Biochemist: The target is a PilZ domain-containing protein from Pseudomonadaceae: MVGKSVQATMLVPRSNGRGLIFSEVRVVRAFDYPIAGRSFRFAIHPPVAPLGRVAYVISEFKTGRQCGLLHMKAKRRLISAAERHLAEVVRVQGETELVRLIEQTQAEGTLNDY

The starting binder is an antibody Fv, numbered sequentially along each chain: VH: QVQLQESGPGLVKPSETLSLTCTVSGFSVSDYNNHWVRQAPGKGLEWLGVITEDGSTYYNTPFTSRLTISVDTSKNQFSLKLSSVTAADTAVYYCARTQQRALSHWGQGTLVTVSS VL: EIVLTQSPDFQSVTPKEKVTITCRASQSVRFGLHWYQQKPDQSPKLLIKHIAILESGIPSRFSGSGSGTDFTLTINSLEAEDAATYYCQQSYSKIRTFGQGTKLEIK

Here is the predicted structure of the unmutated complex.
């Protein structure tokens, strides 16, 4: 077991063209990431269905909402690649606004818990 | 394998404190949200409260003044104390753990009778 | 407090028939609606999570549907072993609640 994982699987939302459905995915890695002094969990998992050259998806754990895509196939650097992506998201969005968006999404409904 | 098991006295006198412990195995008690649920004889399930992985507690509204849920990580246990009990608190008490926000794993339940 | 009202309270059913149990929430619970089965003298067992997702090991004759405030548990072709009490439960609120239960008996 490499990386941090409390749960082996998680639910993620997706559209089937007719509405919202939930799919279960295998959690390959999980990690906690600090934003504005708050801690949030993210998971790295395969895409639900093939998605071009995407090898992994970064999702916010509680809601299953996609936060990024990774094209690398090797597993050994997944967490640091995901952290670099999240750092760019923080830079573009700002820490305070990103925390607000994550918490608003969680308040609308969560699919997973720790 | 995940297991939860309730323990504690089966008989409690009115006005005293009902105290139960849930011993868990197959997971760390501090990694999951852990719940207490009860069922009075012949009645439905009643959710009592939860202690979350970060130690926060949330109690069902009728119980906010009488209920305490706590955790002991060194023993891998979480506990319920319900003060000032009456005959209305006679029930089977279950501990349970969530996965994906649903109550996926349950103890076997323990009957607590409140009687003089 | 979010109240869940099940219908019916009790149903006597013949094996192989289709059974439908409803759960109505007093306000939207979005996707946070789960179903449990409880047989006499046993602990509750999770059947369905998040409206329609079958828990591992649950027979495919069980299904769930609905949205927001109105939810349905369906048993296609009832088996004798399905005689039990069924509960809906919401996890949308920090204060969880159960429905009052629906007892199924075999004729």
């Amino acid at each position: 077991m490499v990386g941090k994982s409390v749960q082996a699987t998680m639910l993620v939302p997706r559209s089937n063209g007719r509405g919202l459905i939930f799919s279960e995915v295998r959690v390959v890695r999980a990690f906690d990431y600090p934003i504005a002094g708050r801690s949030f969990r993210f998971a790295i998992h395969p895409p639900v269905a093939p998605l071009g050259r995407v090898a992994y998806v970064i999702s916010e754990f509680k809601t299953g909402r996609q936060c990024g895509l990774l094209h690398m196939k090797a597993k050994r650097r997944l967490i640091s690649a995901a952290e670099r992506h999240l750092a760019e998201v923080v830079r573009v969005q700002g820490e305070t606004e990103l925390v607000r968006l994550i918490e608003q999404t969680q308040a609308e409904g969560t699919l997973n818990d720790y | 394998q995940v297991q939860l098991q309730e323990s504690g006295p089966g008989l409690v006198k009115p006005s005293e404190t009902l105290s139960l412990t849930c011993t868990v195995s197959g997971f760390s008690v501090s990694d999951y949200n852990n719940h207490w649920v009860r069922q009075a004889p012949g009645k439905g399930l009643e959710w009592l409260g939860v202690i979350t992985e970060d130690g926060s507690t949330y109690y069902n509204t009728p119980f906010t003044s009488r209920l305490t849920i706590s955790v002991d990580t060194s023993k891998n246990q979480f506990s319920l104390k319900l003060s000032s009990v009456t005959a209305a608190d006679t029930a089977v008490y279950y501990c349970a753990r969530t996965q994906q926000r649903a109550l996926s794993h349950w103890g076997q339940g323990t009957l607590v009778t409140v009687s003089s | 407090e979010i109240v869940l009202t099940q219908s019916p309270d009790f149903q006597s059913v013949t094996p192989k028939e289709k059974v439908t149990i409803t759960c109505r929430a007093s306000q939207s619970v979005r996707f946070g609606l789960h179903w449990y089965q409880q047989k006499p003298d046993q602990s509750p067992k999770l059947l369905i999570k998040h409206i329609a997702i079958l828990e591992s090991g649950i027979p495919s004759r069980f299904s769930g549907s609905g949205s927001g405030t109105d939810f349905t548990l369906t048993i296609n072709s009832l088996e004798a072993e399905d005689a039990a009490t069924y509960y809906c439960q919401q996890s949308y609120s920090k204060i969880r609640t159960f429905g009052q239960g629906t007892k199924l008996e075999i004729k």

Where do they meet?

Structural biologist: All structures and binding outcomes here are computed, not measured. Heavy-chain R101 lies along target T110 to D113, and heavy-chain Q100 hydrogen-bonds to target T9 and E24. Light-chain F31, H50 and I53 cover a hydrophobic patch formed by target L11, L20, F22 and L111.

Biochemist: What is the expected outcome of heavy-chain R101G with light-chain I53E?

Structural biologist: Probably greatly diminished binding, so the starting design stays. Glycine removes the CDR-H3 side chain resting on target T110 to D113, while glutamate puts a charge where CDR-L2 met target L11 and F22. Either could hurt, but this candidate yields no reliable bound structure to inspect.

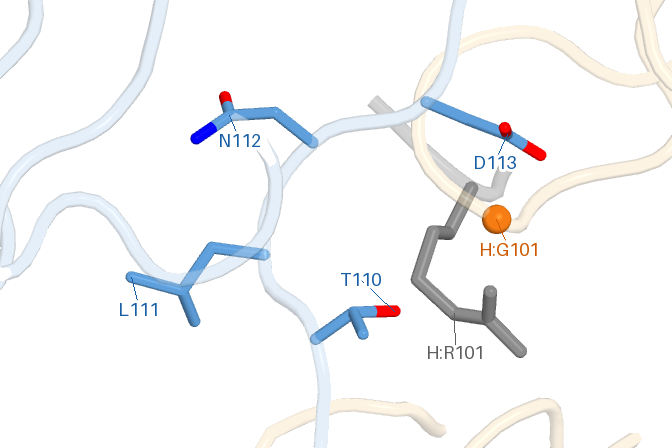
Heavy-chain R101G, with the old side chain gray, the new one orange, and target T110 to D113 blue. Each close-up shows one of several predicted models, with close polar atoms joined by dashes; a bond that most other predictions lack is treated as absent in the text.

Biochemist: Is heavy-chain E53Q with Q99H bad news for binding?

Structural biologist: No, the prediction is good news, and both swaps carry forward. In CDR-H2, Q53 rests against target Y114, where glutamate had no lasting contact. In CDR-H3, H99 hydrogen-bonds to target Q7 and T9, where glutamine only grazed T9. Either or both may account for the gain.

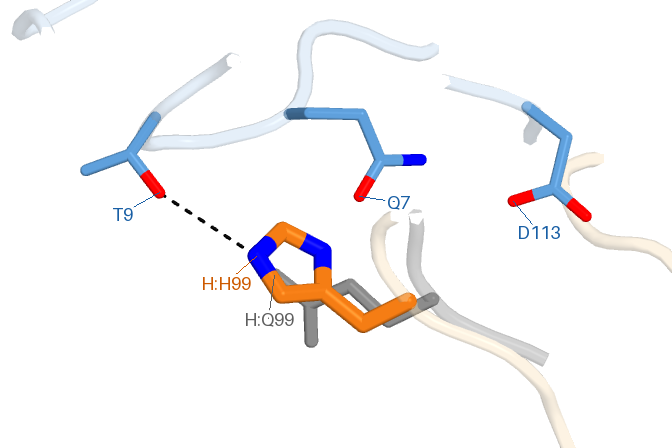
Heavy-chain Q99H with target Q7, T9 and D113.

Biochemist: If built, would heavy-chain D31F with T98W beat the running best?

Structural biologist: Probably not; it is predicted to fall far short. D31, in CDR-H1, only brushed the target, while T98, in CDR-H3, hydrogen-bonded to target D113. The bulky rings may not fit, but the complex is too uncertain to blame either.

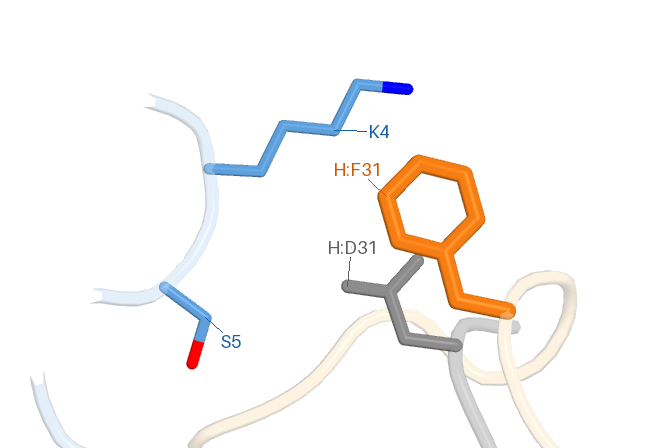
Heavy-chain D31F with target K4 and S5.

Biochemist: Would heavy-chain Y32M bind more weakly or more strongly?

Structural biologist: Probably neither; it is modelled as roughly equal, so tyrosine stays. Its CDR-H1 ring lay against target Q7 and Y114, whereas methionine just skims Y114. Heavy-chain H99 gains packing against Q7, which may compensate.

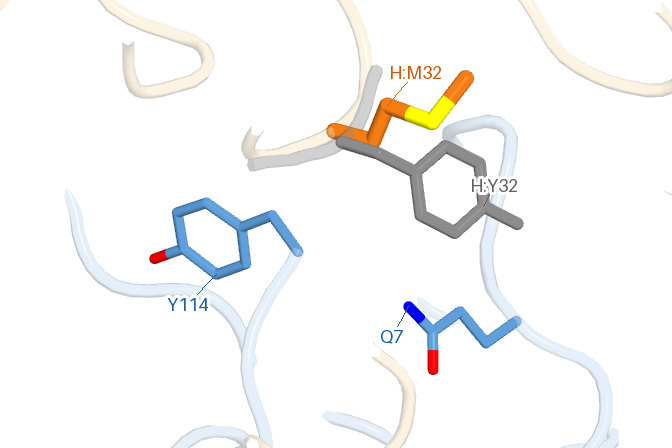
Heavy-chain Y32M with target Q7 and Y114.

Biochemist: Where does heavy-chain R101M stand relative to the running best?

Structural biologist: Ahead in predicted binding, so it takes over. Methionine gives up the hydrogen bond to target T110 but keeps the packing along T110 to D113 and the backbone hydrogen bond to D113. I infer that this stretch suits a long, flexible side chain, preferably without a charge that is costly to shield from water.

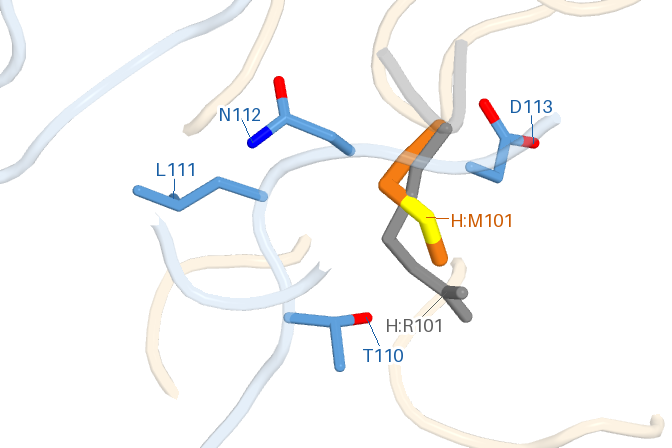
Heavy-chain R101M with target T110 to D113.

Biochemist: What should we expect from light-chain F31I?

Structural biologist: Diminished binding is predicted, so it is dropped. The CDR-L1 phenylalanine spanned target L20, F22 and G109 to L111. Isoleucine reaches only F22 and L111, and light-chain H50 loses its contact with F22. Being hydrophobic seems insufficient without the ring's breadth.

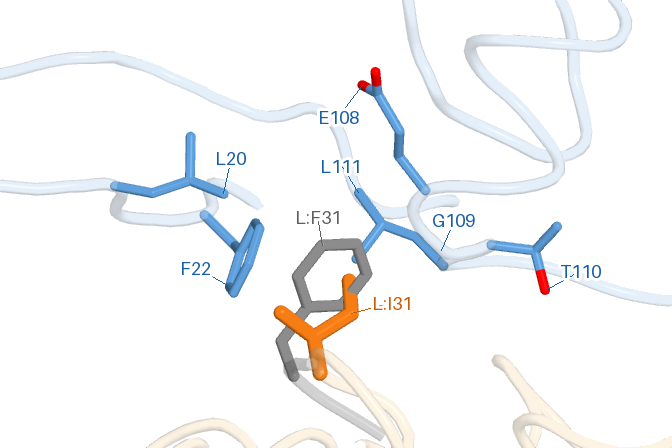
Light-chain F31I with target L20, F22 and E108 to L111.

Biochemist: Is heavy-chain T52K with light-chain G32N bad news?

Structural biologist: No, it's good news for predicted binding, and this becomes the running best. Neither old residue held a steady contact. Heavy-chain K52, in CDR-H2, forms a salt bridge with target D113 and a hydrogen bond to the Y114 backbone, despite the like charge of target K62 nearby. Light-chain N32, in CDR-L1, hydrogen-bonds to the target T110 backbone. Elsewhere, heavy-chain D31 and Q53 gain hydrogen bonds to target S5 and R41 respectively, while some other contacts lapse. Neither swap can take sole credit.

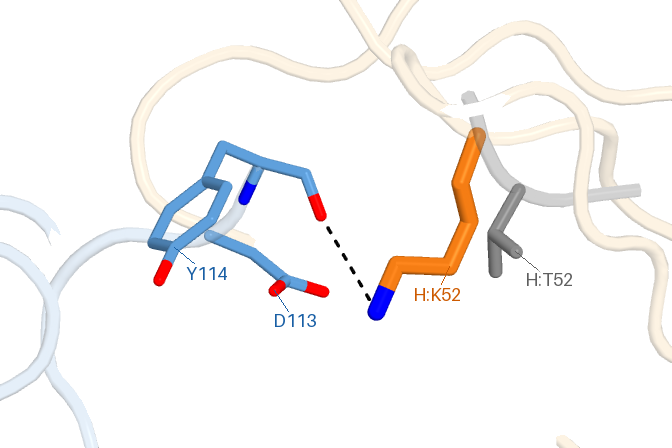
Heavy-chain T52K with target D113 and Y114.

Biochemist: Assuming light-chain F31S were built, would it beat the running best?

Structural biologist: Probably not; its computed binding is far worse. Serine keeps only target F22 from the ring's broad footprint, and several heavy-chain hydrogen bonds disappear, though heavy-chain Y32 gains contacts. As with isoleucine, poorer coverage of the hydrophobic patch is the likely cause.

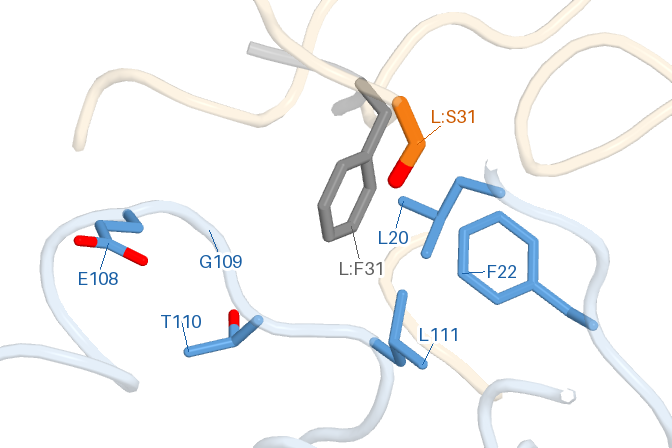
Light-chain F31S with target L20, F22 and E108 to L111.

Biochemist: Would heavy-chain K52S with light-chain R96H be weaker or stronger?

Structural biologist: Roughly equal in the prediction, and neither is adopted. Both salt bridges to target D113 vanish: serine only grazes target Y114, and the CDR-L3 histidine makes no lasting contact. Less repulsion from target K62 might offset this, but the contacts don't really explain the tie.

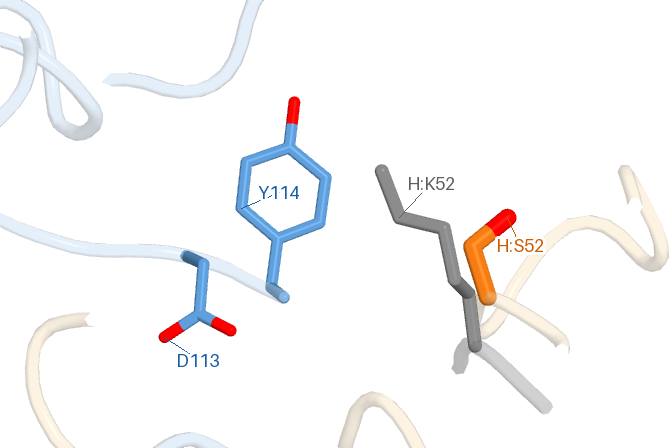
Heavy-chain K52S with target D113 and Y114.

Biochemist: Where does heavy-chain S28P stand?

Structural biologist: Level with the running best, as modelled, so serine remains. Neither residue steadily engages the target from this CDR-H1 position. Heavy-chain K52 loses its bond to the target Y114 backbone, at no apparent cost.

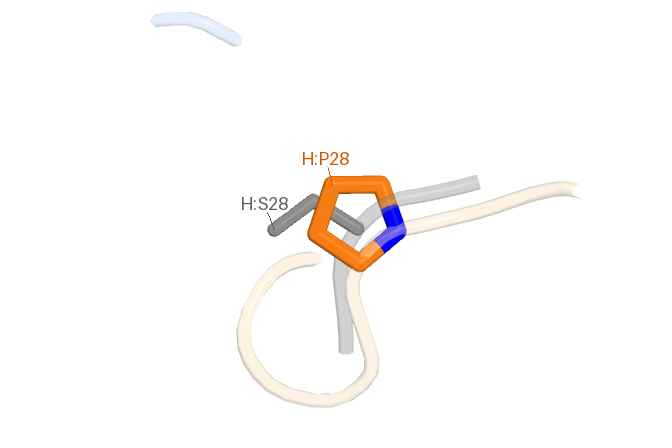
Heavy-chain S28P, with no target residue near enough to draw.

Biochemist: What is the expected outcome of heavy-chain D31G?

Structural biologist: Probably unchanged binding, so aspartate stays. It touched and hydrogen-bonded to target S5, while glycine merely brushes S5 and Q7. That bond may be worth little because water can satisfy the same groups.

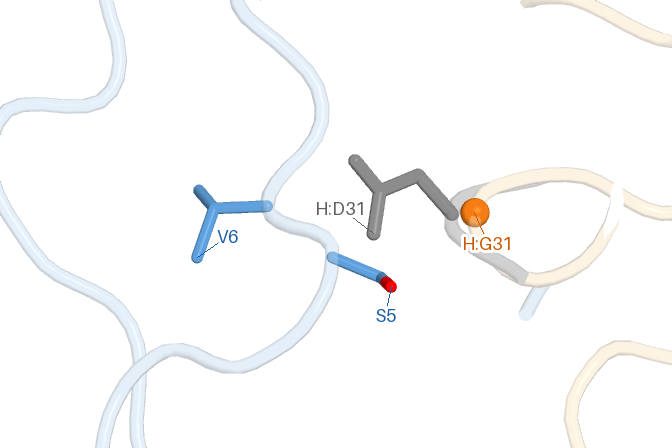
Heavy-chain D31G with target S5 and V6.

Biochemist: Is heavy-chain M101R bad news for binding?

Structural biologist: Yes, the prediction is worse, and methionine stays. Arginine covers the same target stretch and regains hydrogen bonds to T110 and D113. Other heavy-chain contacts with target Y114 appear, but heavy-chain K52 and Q53 lose hydrogen bonds and light-chain F31 leaves target L20. Again, arginine's bonds may not repay the cost of confining its charge.

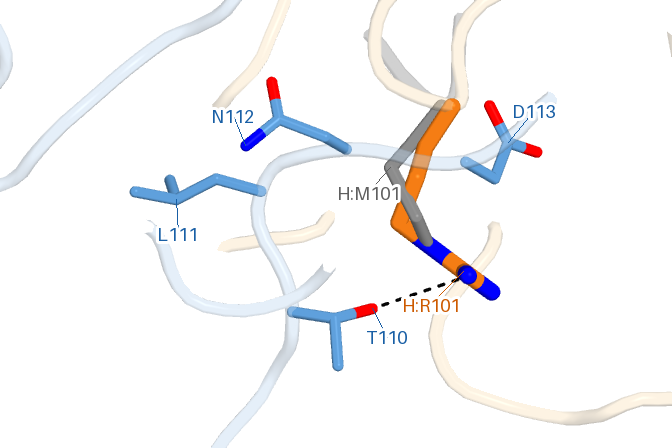
Heavy-chain M101R with target T110 to D113.

Biochemist: If built, would heavy-chain N33L with light-chain I53V beat the running best?

Structural biologist: Probably not; they are predicted to be even, so nothing changes. In CDR-H1, leucine replaces asparagine's hydrogen bonds to target D113 and Y114 with packing alone. The shorter valine keeps target F22 but loses L11. This candidate sheds a few other contacts too, yet the remaining packing apparently suffices.

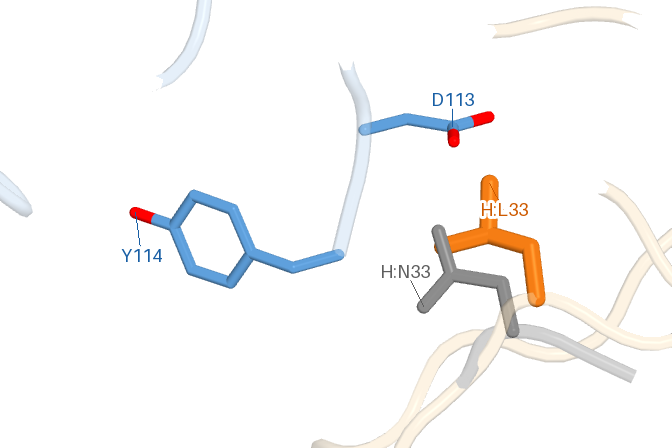
Heavy-chain N33L with target D113 and Y114.

Biochemist: Would heavy-chain D31S with Y32F weaken or strengthen binding?

Structural biologist: Neither is expected; it is roughly equal and not carried forward. Serine loses the hydrogen bond to target S5, while phenylalanine lies against target Q7 as tyrosine did. Both the carboxylate and the ring's hydroxyl appear dispensable.

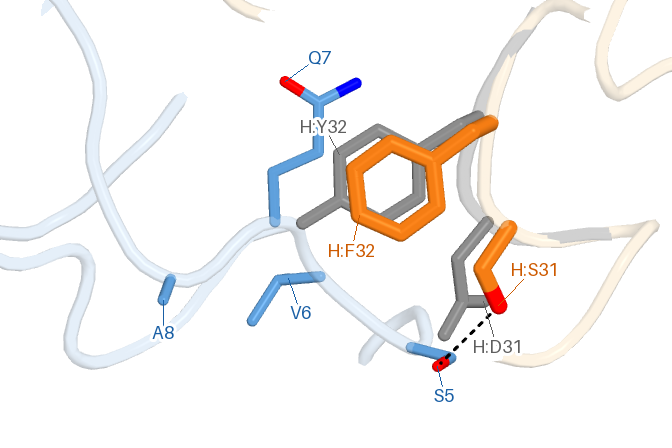
Heavy-chain D31S and Y32F with target S5 to A8.

Biochemist: Where does heavy-chain Y32Q with light-chain N32L stand?

Structural biologist: Far behind the running best in predicted binding. Glutamine still meets target Q7, but leucine trades the hydrogen bond to the target T110 backbone for contact with G109, and surrounding contacts shift. Since heavy-chain position 32 tolerates methionine and phenylalanine, I suspect the leucine, though this pairing cannot prove it.

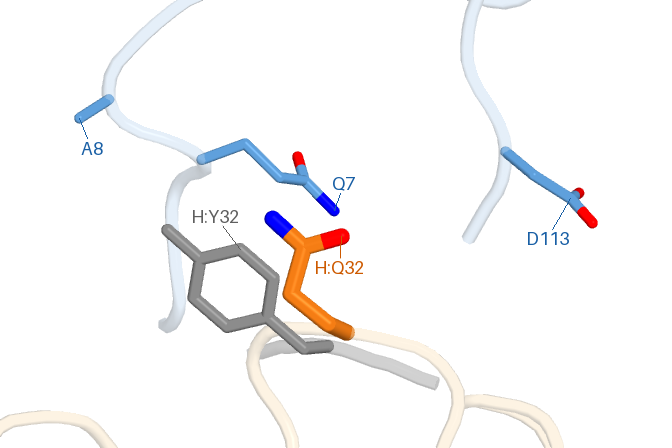
Heavy-chain Y32Q with target Q7, A8 and D113.

Biochemist: Which candidate is best overall?

Structural biologist: The one carrying heavy-chain T52K, E53Q, Q99H and R101M with light-chain G32N, predicted to bind far better than the start through a confidently modelled interface: VH: QVQLQESGPGLVKPSETLSLTCTVSGFSVSDYNNHWVRQAPGKGLEWLGVIKQDGSTYYNTPFTSRLTISVDTSKNQFSLKLSSVTAADTAVYYCARTHQMALSHWGQGTLVTVSS VL: EIVLTQSPDFQSVTPKEKVTITCRASQSVRFNLHWYQQKPDQSPKLLIKHIAILESGIPSRFSGSGSGTDFTLTINSLEAEDAATYYCQQSYSKIRTFGQGTKLEIK

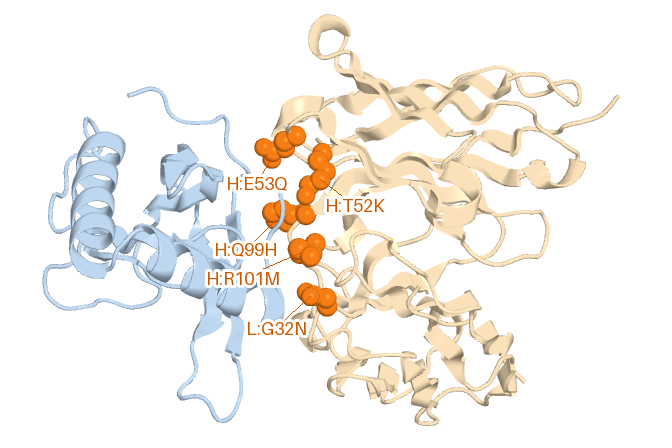
The final complex, with the target pale blue, the binder pale orange, and side chains that differ from the start as orange spheres.

Biochemist: What does this target want from a binder?

Structural biologist: The predictions most clearly favor a long, uncharged methionine at heavy-chain 101, along target T110 to D113, and a broad aromatic ring at light-chain 31, across target L20, F22 and L111.

Around these they favor hydrogen-bonding side chains: heavy-chain H99 toward target T9, heavy-chain Q53 toward target R41, and light-chain N32 toward the target T110 backbone, though the evidence for each comes from paired swaps. Heavy-chain 28, 31, 33 and 52 look more forgiving, and the salt bridges to target D113 seem optional.

They argue against arginine at heavy-chain 101 and smaller side chains at light-chain 31. Less certainly, they disfavor glycine at heavy-chain 101, a negative charge at light-chain 53, bulky rings at heavy-chain 31 and 98, and leucine at light-chain 32.